# Fitting a Minibinder to a YkoF Family Protein

How do you grip a surface where greasy side chains, exposed backbone and charged groups sit side by side? A binder has to cover the hydrophobic parts while offering partners to the polar groups it takes away from water. That is the problem posed by our target, a YkoF family thiamine/hydroxymethylpyrimidine-binding protein from an uncultured Trichococcus species.

Target sequence: MCAVEKMTSGQFSFIPIGSGDYMQEIRQVLEIIEKSGLENEVGLLSTTVKGKPEKVLKLISEIYEAMDGRCDFTLDVKLSNLCGCK

Starting minibinder, 92 residues: SIQLLRLIVANKNGAHMQGAFKKDKDGNIEEAMEFTGLSSEKQKLLTDLMDELREAFEADDEDEIFRIVDRFKKEHPQFKDYDFIVPMLPLN

In silico complex, binder last:
Amino acid sequence: MCAVEKMTSGQFSFIPIGSGDYMQEIRQVLEIIEKSGLENEVGLLSTTVKGKPEKVLKLISEIYEAMDGRCDFTLDVKLSNLCGCK
Amino acid sequence: SIQLLRLIVANKNGAHMQGAFKKDKDGNIEEAMEFTGLSSEKQKLLTDLMDELREAFEADDEDEIFRIVDRFKKEHPQFKDYDFIVPMLPLN
Repeated sequence: MCAVEKMTSGQFSFIPIGSGDYMQEIRQVLEIIEKSGLENEVGLLSTTVKGKPEKVLKLISEIYEAMDGRCDFTLDVKLSNLCGCK
Repeated sequence: SIQLLRLIVANKNGAHMQGAFKKDKDGNIEEAMEFTGLSSEKQKLLTDLMDELREAFEADDEDEIFRIVDRFKKEHPQFKDYDFIVPMLPLN
């Protein structure tokens, strides 16, 4: 499983800053994650994503580019290439 | 019903707190908090705020959650330059 295929896990926290409808912005980010087709789970402090490295990295840029024109934000990202198979 | 409540309190200089309550599949409540760049006083106040929010979260009382946060903001002007972000998700 992990020894044969390269997999990456990502933990994303999208934090919209300033005035506005922050729930709408958060929903937009969650929709982008869901449309990526990657395995994902909304956790306590972050949304966890798993998949091939290039797809996980591309998802980060998609979130950033989609939201950069909509609001001020901080995007916390933690990435690991540890398989988590065991 | 509300399955995930987050409390995010952040300023423009990167000082922030992330807190959360989540119901697991057995209905137990998981809790986490992380602080970055905040004084001990601010950490204590935000921990107390999380403690107040727990009961309202257990009761699925969204209006009470917002009332608690609004009251906290009025009572603690040291947070006047912080954004309070309170995402509530039903999670399926």

Every structure and binding effect here is computed rather than measured.

The binder meets the target mainly through its strands. Its Arg6 hydrogen-bonds to the backbone of target Gly43, Leu44 and Ser46, while its fourth strand runs past target Tyr22. Mutations are always in the binder, and each variant is built on the current lead, initially the starting design.

## Gly19 to Thr, Glu30 to Asp

Problem: Gly19, in strand 2, grazes target Leu45, and Glu30, in strand 3, rests against target Leu44. Is this variant worth making for tighter binding?

Solution: No, it is predicted to bind worse. No reliable bound arrangement emerges, so contacts cannot explain the loss.

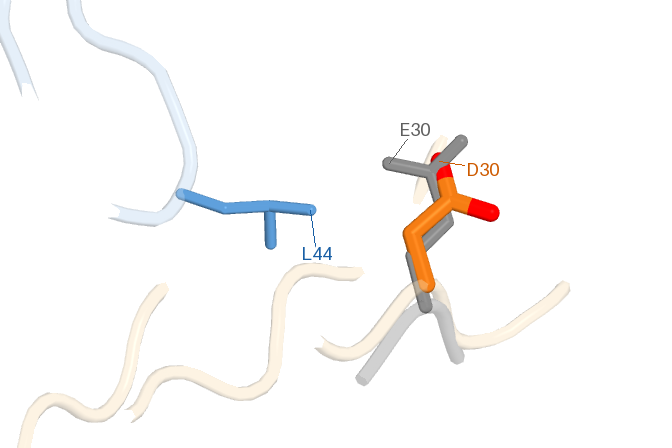
Glu30 to Asp beside target Leu44, with the old side chain gray, the new one orange and the target blue. Only one of the repeated predictions is pictured each time, with dashes for its possible hydrogen bonds; a bond that most other predictions lack is treated as absent in the text.

## Ile85 to Pro

Problem: Ile85, in strand 4, leans on target Tyr22. How does a proline here rank against the current lead?

Solution: Level, in predicted binding. Proline still meets Tyr22, which suggests that this contact does not specifically need isoleucine.

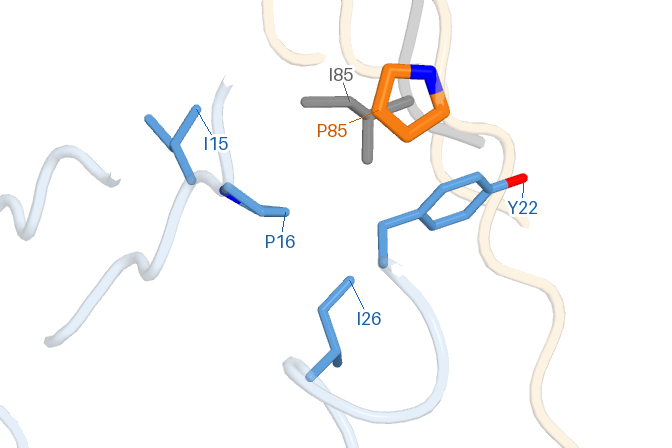
Ile85 to Pro among target Ile15, Pro16, Tyr22 and Ile26.

## Phe66 to Val

Problem: Phe66, in helix 2, only brushes target Tyr22. True or false: valine here weakens binding?

Solution: False; modelled binding is roughly equal. Valine makes no lasting target contact, so the ring probably contributes little.

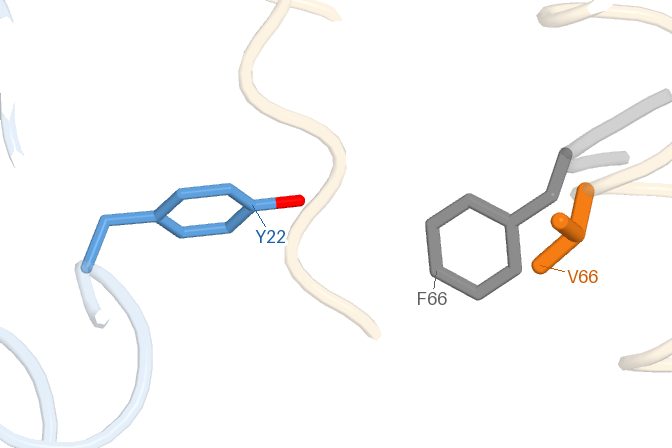
Phe66 to Val near target Tyr22.

## Ile85 to Tyr

Problem: Tyrosine puts a ring and a hydroxyl where Ile85 touches target Tyr22. Is binding preserved?

Solution: Yes, predicted binding is essentially preserved. Tyr85 lies against target Pro16 and Tyr22 and hydrogen-bonds to the backbone of Pro16 and Ser19. The new bonds may only repay the cost of displacing water.

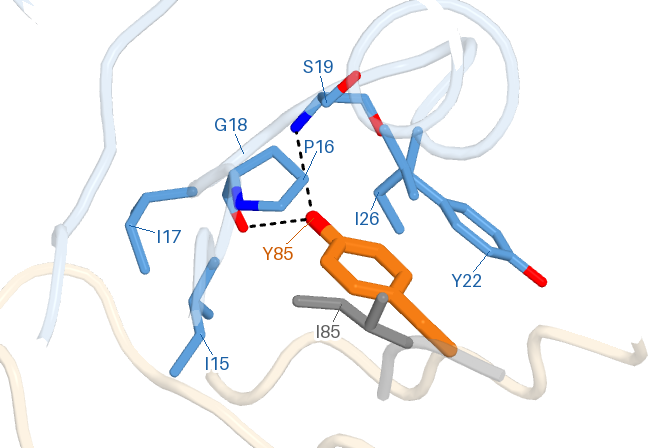
Ile85 to Tyr, with target residues including Pro16, Ser19 and Tyr22.

## Lys22 to Ala, Phe66 to Ser

Problem: Lys22, in strand 2, forms a salt bridge with target Glu41, bonds to the Val42 backbone and touches Leu44. Phe66 skims target Tyr22. Is shortening both worthwhile?

Solution: Probably not; computed binding looks unchanged. Ala22 scarcely reaches Leu44, and Ser66 has no stable contact. New hydrogen bonds from binder His16 and Gln18, to target Asp76 and Ser13 respectively, may compensate.

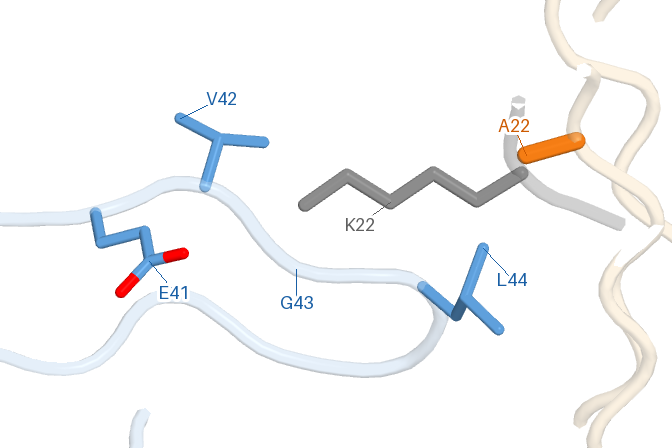
Lys22 to Ala beside target Glu41, Val42, Gly43 and Leu44.

## Pro87 to Leu

Problem: Pro87, in strand 4, sits against Ile26 in a target helix. Where does the leucine variant rank?

Solution: Above the current lead in predicted binding, so it takes over. Leu87 contacts target Met23, and binder Ile85 gains target Pro16. Leucine's longer reach and freer backbone may help the strand settle against this hydrophobic patch.

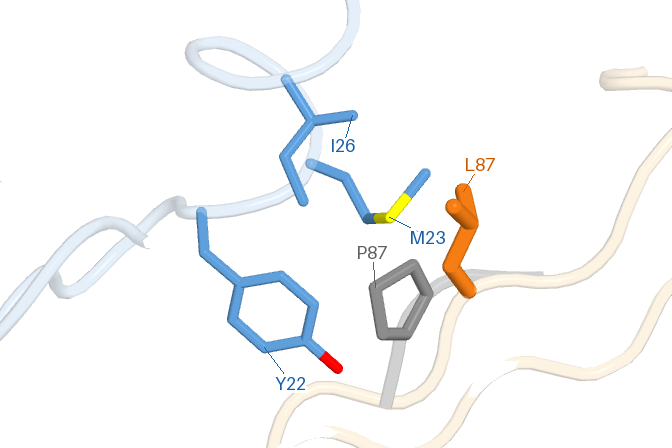
Pro87 to Leu beside target Tyr22, Met23 and Ile26.

## Gln18 to Asn, Leu89 to Trp

Problem: Gln18, in strand 2, lightly touches target Ser13, Ile15, Leu45 and Asp76. Leu89, in strand 4, rests on target Val42. True or false: this variant binds less tightly?

Solution: False; expected binding is about equal, and the lead stays. Asn18 touches Leu45 and bonds to its backbone, while Trp89 remains on Val42. The extra contact and bulk apparently bring no net benefit.

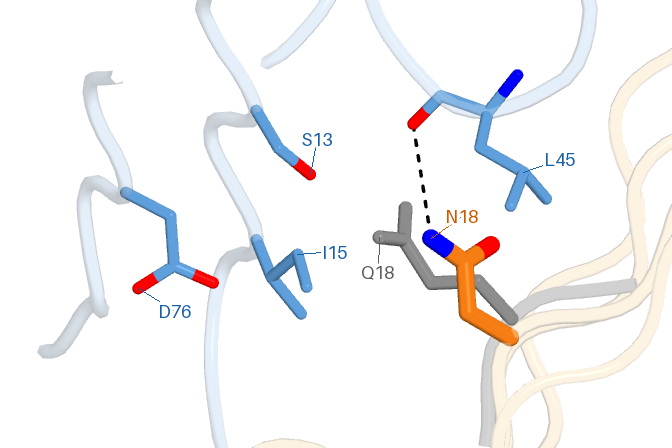
Gln18 to Asn among target Ser13, Ile15, Leu45 and Asp76.

## Gln18 to Lys, Val86 to Phe

Problem: Gln18 sits loosely by target Ser13 and Asp76, while Val86, in strand 4, hydrogen-bonds through its backbone to target Tyr22. Does binding survive both mutations?

Solution: It is predicted to improve, and both are carried forward. Lys18 hydrogen-bonds to Ser13 and forms a salt bridge with Asp76. Phe86 keeps the backbone bond, though binder Leu87 slips off target Met23. The new charge pair is a plausible cause of the gain, but neither mutation is tested alone.

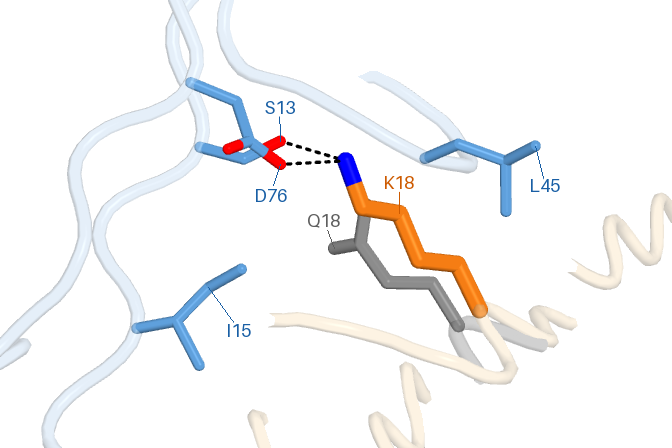
Gln18 to Lys among target Ser13, Ile15, Leu45 and Asp76.

## Leu87 to Ile

Problem: In the current lead, Leu87 only grazes target Ile26 and Leu30. Is the isoleucine variant worth synthesizing?

Solution: No, it is expected to bind worse. Ile87 settles against Ile26, but binder Arg6 loses its packing against target Ser46. Branching closer to the backbone may fit this spot less well.

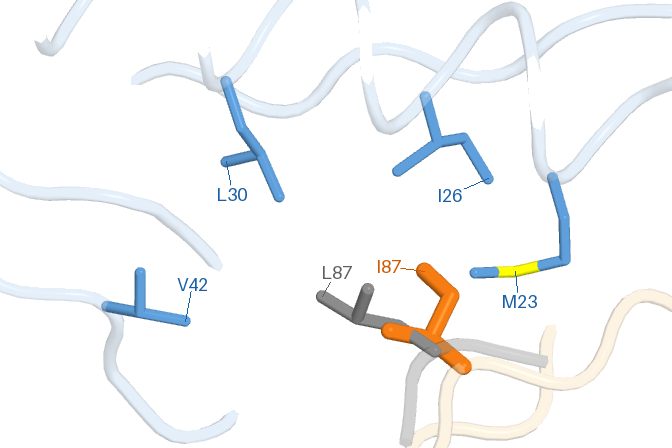
Leu87 to Ile with target Met23, Ile26, Leu30 and Val42.

## Glu30 to Ser, Ile85 to Leu

Problem: Glu30 now just brushes target Leu44, and Ile85 covers target Pro16 and Tyr22. How does this variant rank?

Solution: Level with the current lead in modelled binding, so it is set aside. Both replacements keep the old contacts, which probably explains the tie.

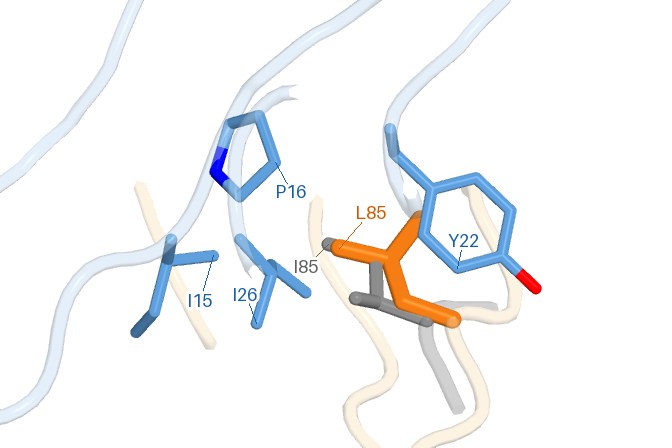
Ile85 to Leu among target Ile15, Pro16, Tyr22 and Ile26.

## Asn11 to Ser, Asp83 to Leu

Problem: Asn11, in strand 1, skims target Ile17. Asp83, in strand 4, hydrogen-bonds to the backbone of target Gly18. True or false: this pair of mutations weakens binding?

Solution: True, and the predicted loss is large. Neither new residue holds the target, and binder Arg6 and Ile8 lose packing. Leucine's side chain cannot accept a hydrogen bond, making it the likelier culprit, although Ser11 may share the blame.

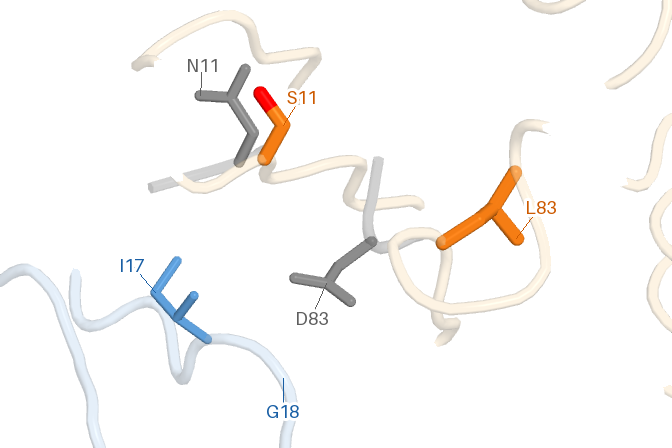
Asp83 to Leu and Asn11 to Ser near target Ile17 and Gly18.

## Leu5 to Phe

Problem: Leu5, in strand 1, has no persistent target contact. Is binding preserved with phenylalanine?

Solution: No, predicted binding is reduced. Phe5 also stays clear of the target, but neighboring Arg6 loses its packing against target Ser46. The effect is presumably indirect, perhaps a shift of the strand to fit the ring.

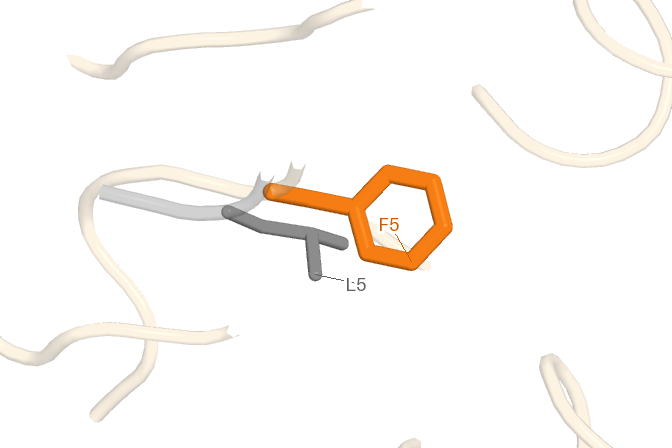
Leu5 to Phe, with no target residue close enough to draw.

## Ile8 to Met, Glu30 to Ser

Problem: Ile8, in strand 1, presses on target Ile15, while Glu30 hardly meets target Leu44. Is this variant worth making?

Solution: Likely yes; it is predicted to bind more tightly and becomes the current lead. Met8 stays on Ile15 and Ser30 remains peripheral. Binder His16 gains a hydrogen bond to target Asp76, and Lys18 nestles against target Ser13 and Ile15. Ser30 appeared earlier in a neutral pair, hinting that flexible methionine helps its neighbors settle, but no variant isolates it.

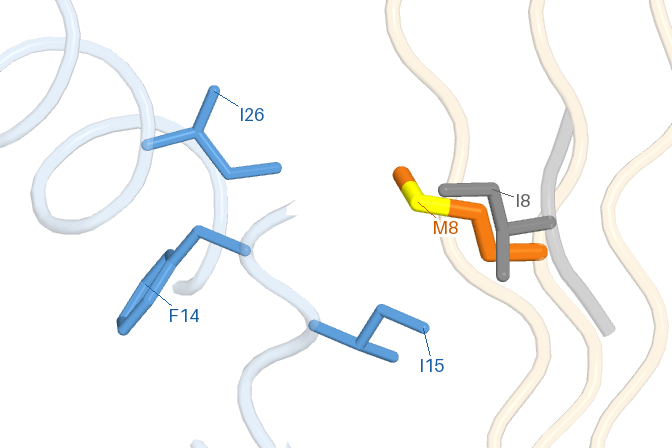
Ile8 to Met beside target Phe14, Ile15 and Ile26.

## Glu34 to Arg, Lys73 to Arg

Problem: Glu34, in strand 3, forms a salt bridge with target Lys78 but lies near the like-charged target Asp76. Lys73, in helix 2, has no regular target partner. Where does the double arginine variant rank?

Solution: Below the current lead in computed binding. Arg34 merely brushes target Leu45, binder Met8 and His16 leave target Ile15, and His16 loses its bond to Asp76. Those losses and the broken salt bridge may outweigh any relief from repulsion.

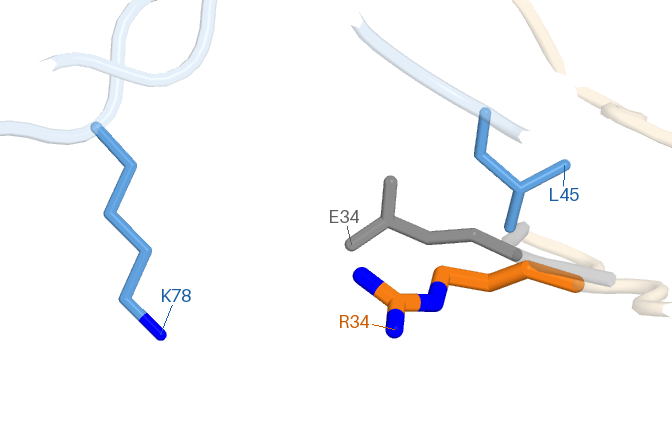
Glu34 to Arg near target Leu45 and Lys78.

## Ile85 to Leu, Leu87 to Ile

Problem: Ile85 covers target Pro16 and Tyr22, and in this lead Leu87 is back on target Met23. True or false: swapping these isomers loosens binding?

Solution: True; predicted binding is far weaker. Leu85 keeps the same partners, while Ile87 trades Met23 for target Ile26. The earlier variants cast suspicion on position 87.

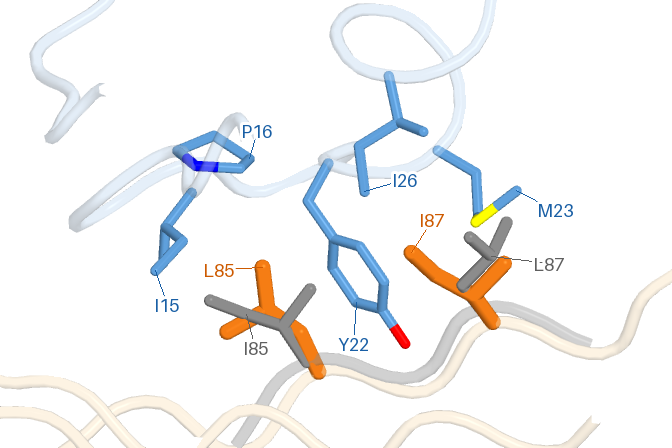
Ile85 to Leu and Leu87 to Ile with target Ile15, Pro16, Tyr22, Met23 and Ile26.

## Leu87 to Ile on the Met8 and Ser30 background

Problem: This time only Leu87, resting on target Met23, changes. Is binding preserved?

Solution: No, it is predicted to fall sharply. Ile87 again goes to target Ile26, and binder Glu34 loses its salt bridge with target Lys78. This mutation alone is enough for a large loss. Since both isomers are hydrophobic, shape is the likely reason.

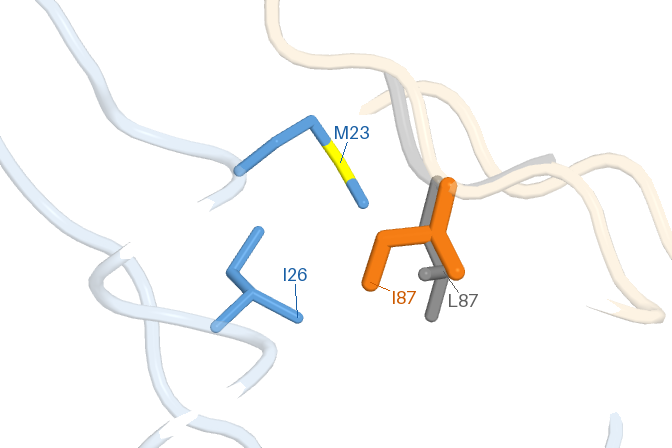
Leu87 to Ile beside target Met23 and Ile26.

## His16 to Lys, Lys22 to Val

Problem: His16, in strand 2, touches target Ile15 and bonds to Asp76. Lys22 engages target Glu41, Val42 and Leu44. Is this variant worth synthesizing?

Solution: No, it is expected to bind far worse. Lys16 finds no steady partner, and Val22 keeps only Leu44. Losing Lys22 was tolerated earlier, when His16 gained contacts, so the damage may come from losing histidine or from losing both together.

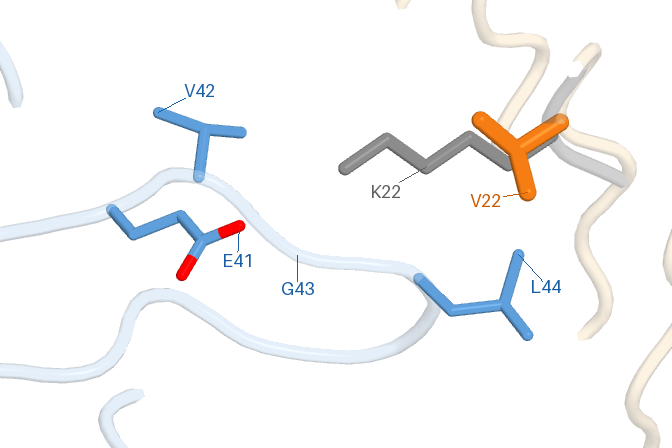
Lys22 to Val beside target Glu41, Val42, Gly43 and Leu44.

## Glu34 to Arg

Problem: Glu34, paired with target Lys78 and close to Asp76, now has its charge reversed with no other mutation. How does the variant rank?

Solution: Below the current lead in predicted binding. Arg34 lies against target Leu45, but the salt bridge is gone and binder His16 lets go of target Ile15 and Asp76. The new packing apparently falls short of replacing them.

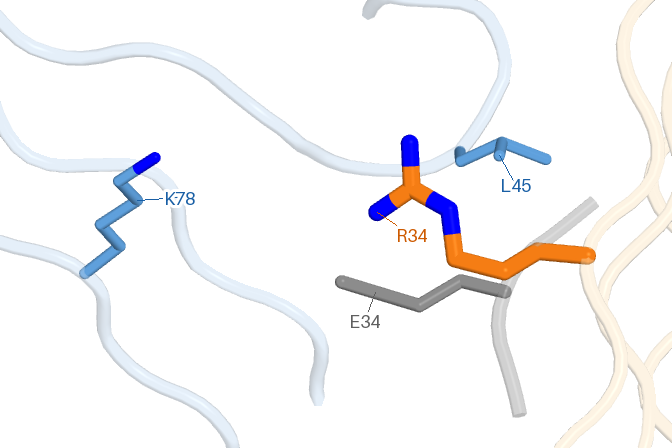
Glu34 to Arg with target Leu45 and Lys78.

## Glu34 to Arg, Ile85 to Leu

Problem: Glu34 pairs with target Lys78, and Ile85 rests on target Pro16 and Tyr22. True or false: changing both weakens binding?

Solution: False; modelled binding is roughly equal, and the lead stays. Arg34 meets target Leu45, Leu85 keeps its partners, and binder His16 again loses its bond to target Asp76. Binder Leu89 gains target Val42, which may compensate, but the contacts do not clearly explain why arginine is tolerated here.

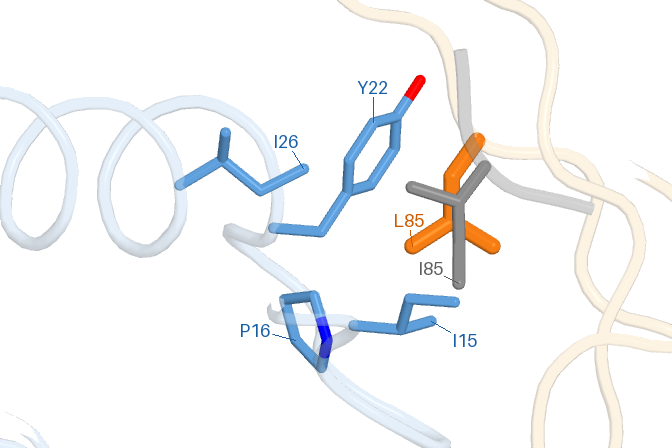
Ile85 to Leu beside target Ile15, Pro16, Tyr22 and Ile26.

## What this target wants

The best design carries Ile8 to Met, Gln18 to Lys, Glu30 to Ser, Val86 to Phe and Pro87 to Leu. It is predicted to bind far better than the start, with a confidently modelled interface.

Final sequence: SIQLLRLMVANKNGAHMKGAFKKDKDGNISEAMEFTGLSSEKQKLLTDLMDELREAFEADDEDEIFRIVDRFKKEHPQFKDYDFIFLMLPLN

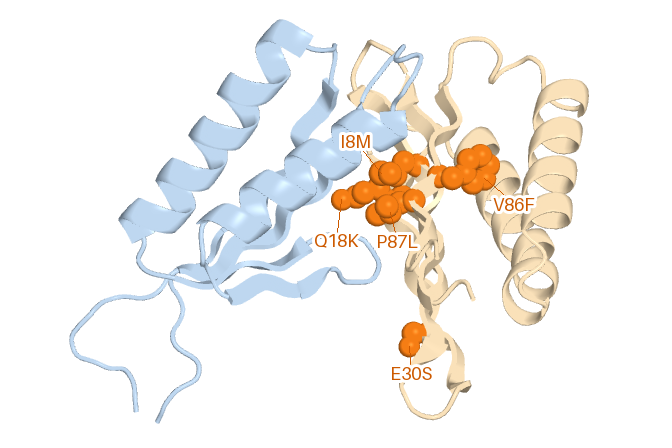
The final complex, with the target pale blue, the binder pale orange and the mutated side chains as orange spheres.

The predictions favor polar side chains facing the target's exposed backbone: binder Arg6 for Gly43, Leu44 and Ser46, and binder Asp83 for Gly18. Small binder residues, Ala20 and Ala32, lie against the target's Leu44 and Leu45 patch, though neither they nor Arg6 are ever varied.

Around target Ser13, Ile15 and Asp76, the favored combination is hydrophobic Met8, hydrogen-bonding His16 and positively charged Lys18. Binder Lys22 and Glu34 add salt bridges, each dispensable in one combination but not safely removed in general.

Along the target helix, the predictions favor leucine at binder position 87, within reach of target Met23. Position 86 bonds to target Tyr22 through its backbone, while position 85 accepts isoleucine, leucine, proline or tyrosine against that ring.

They disfavor isoleucine at binder position 87, phenylalanine at 5 and arginine alone at 34, along with the pairs Thr19 and Asp30, Ser11 and Leu83, and Lys16 and Val22. Extra contacts alone do not ensure a predicted gain: this surface appears to want the right shape as well as the right chemistry.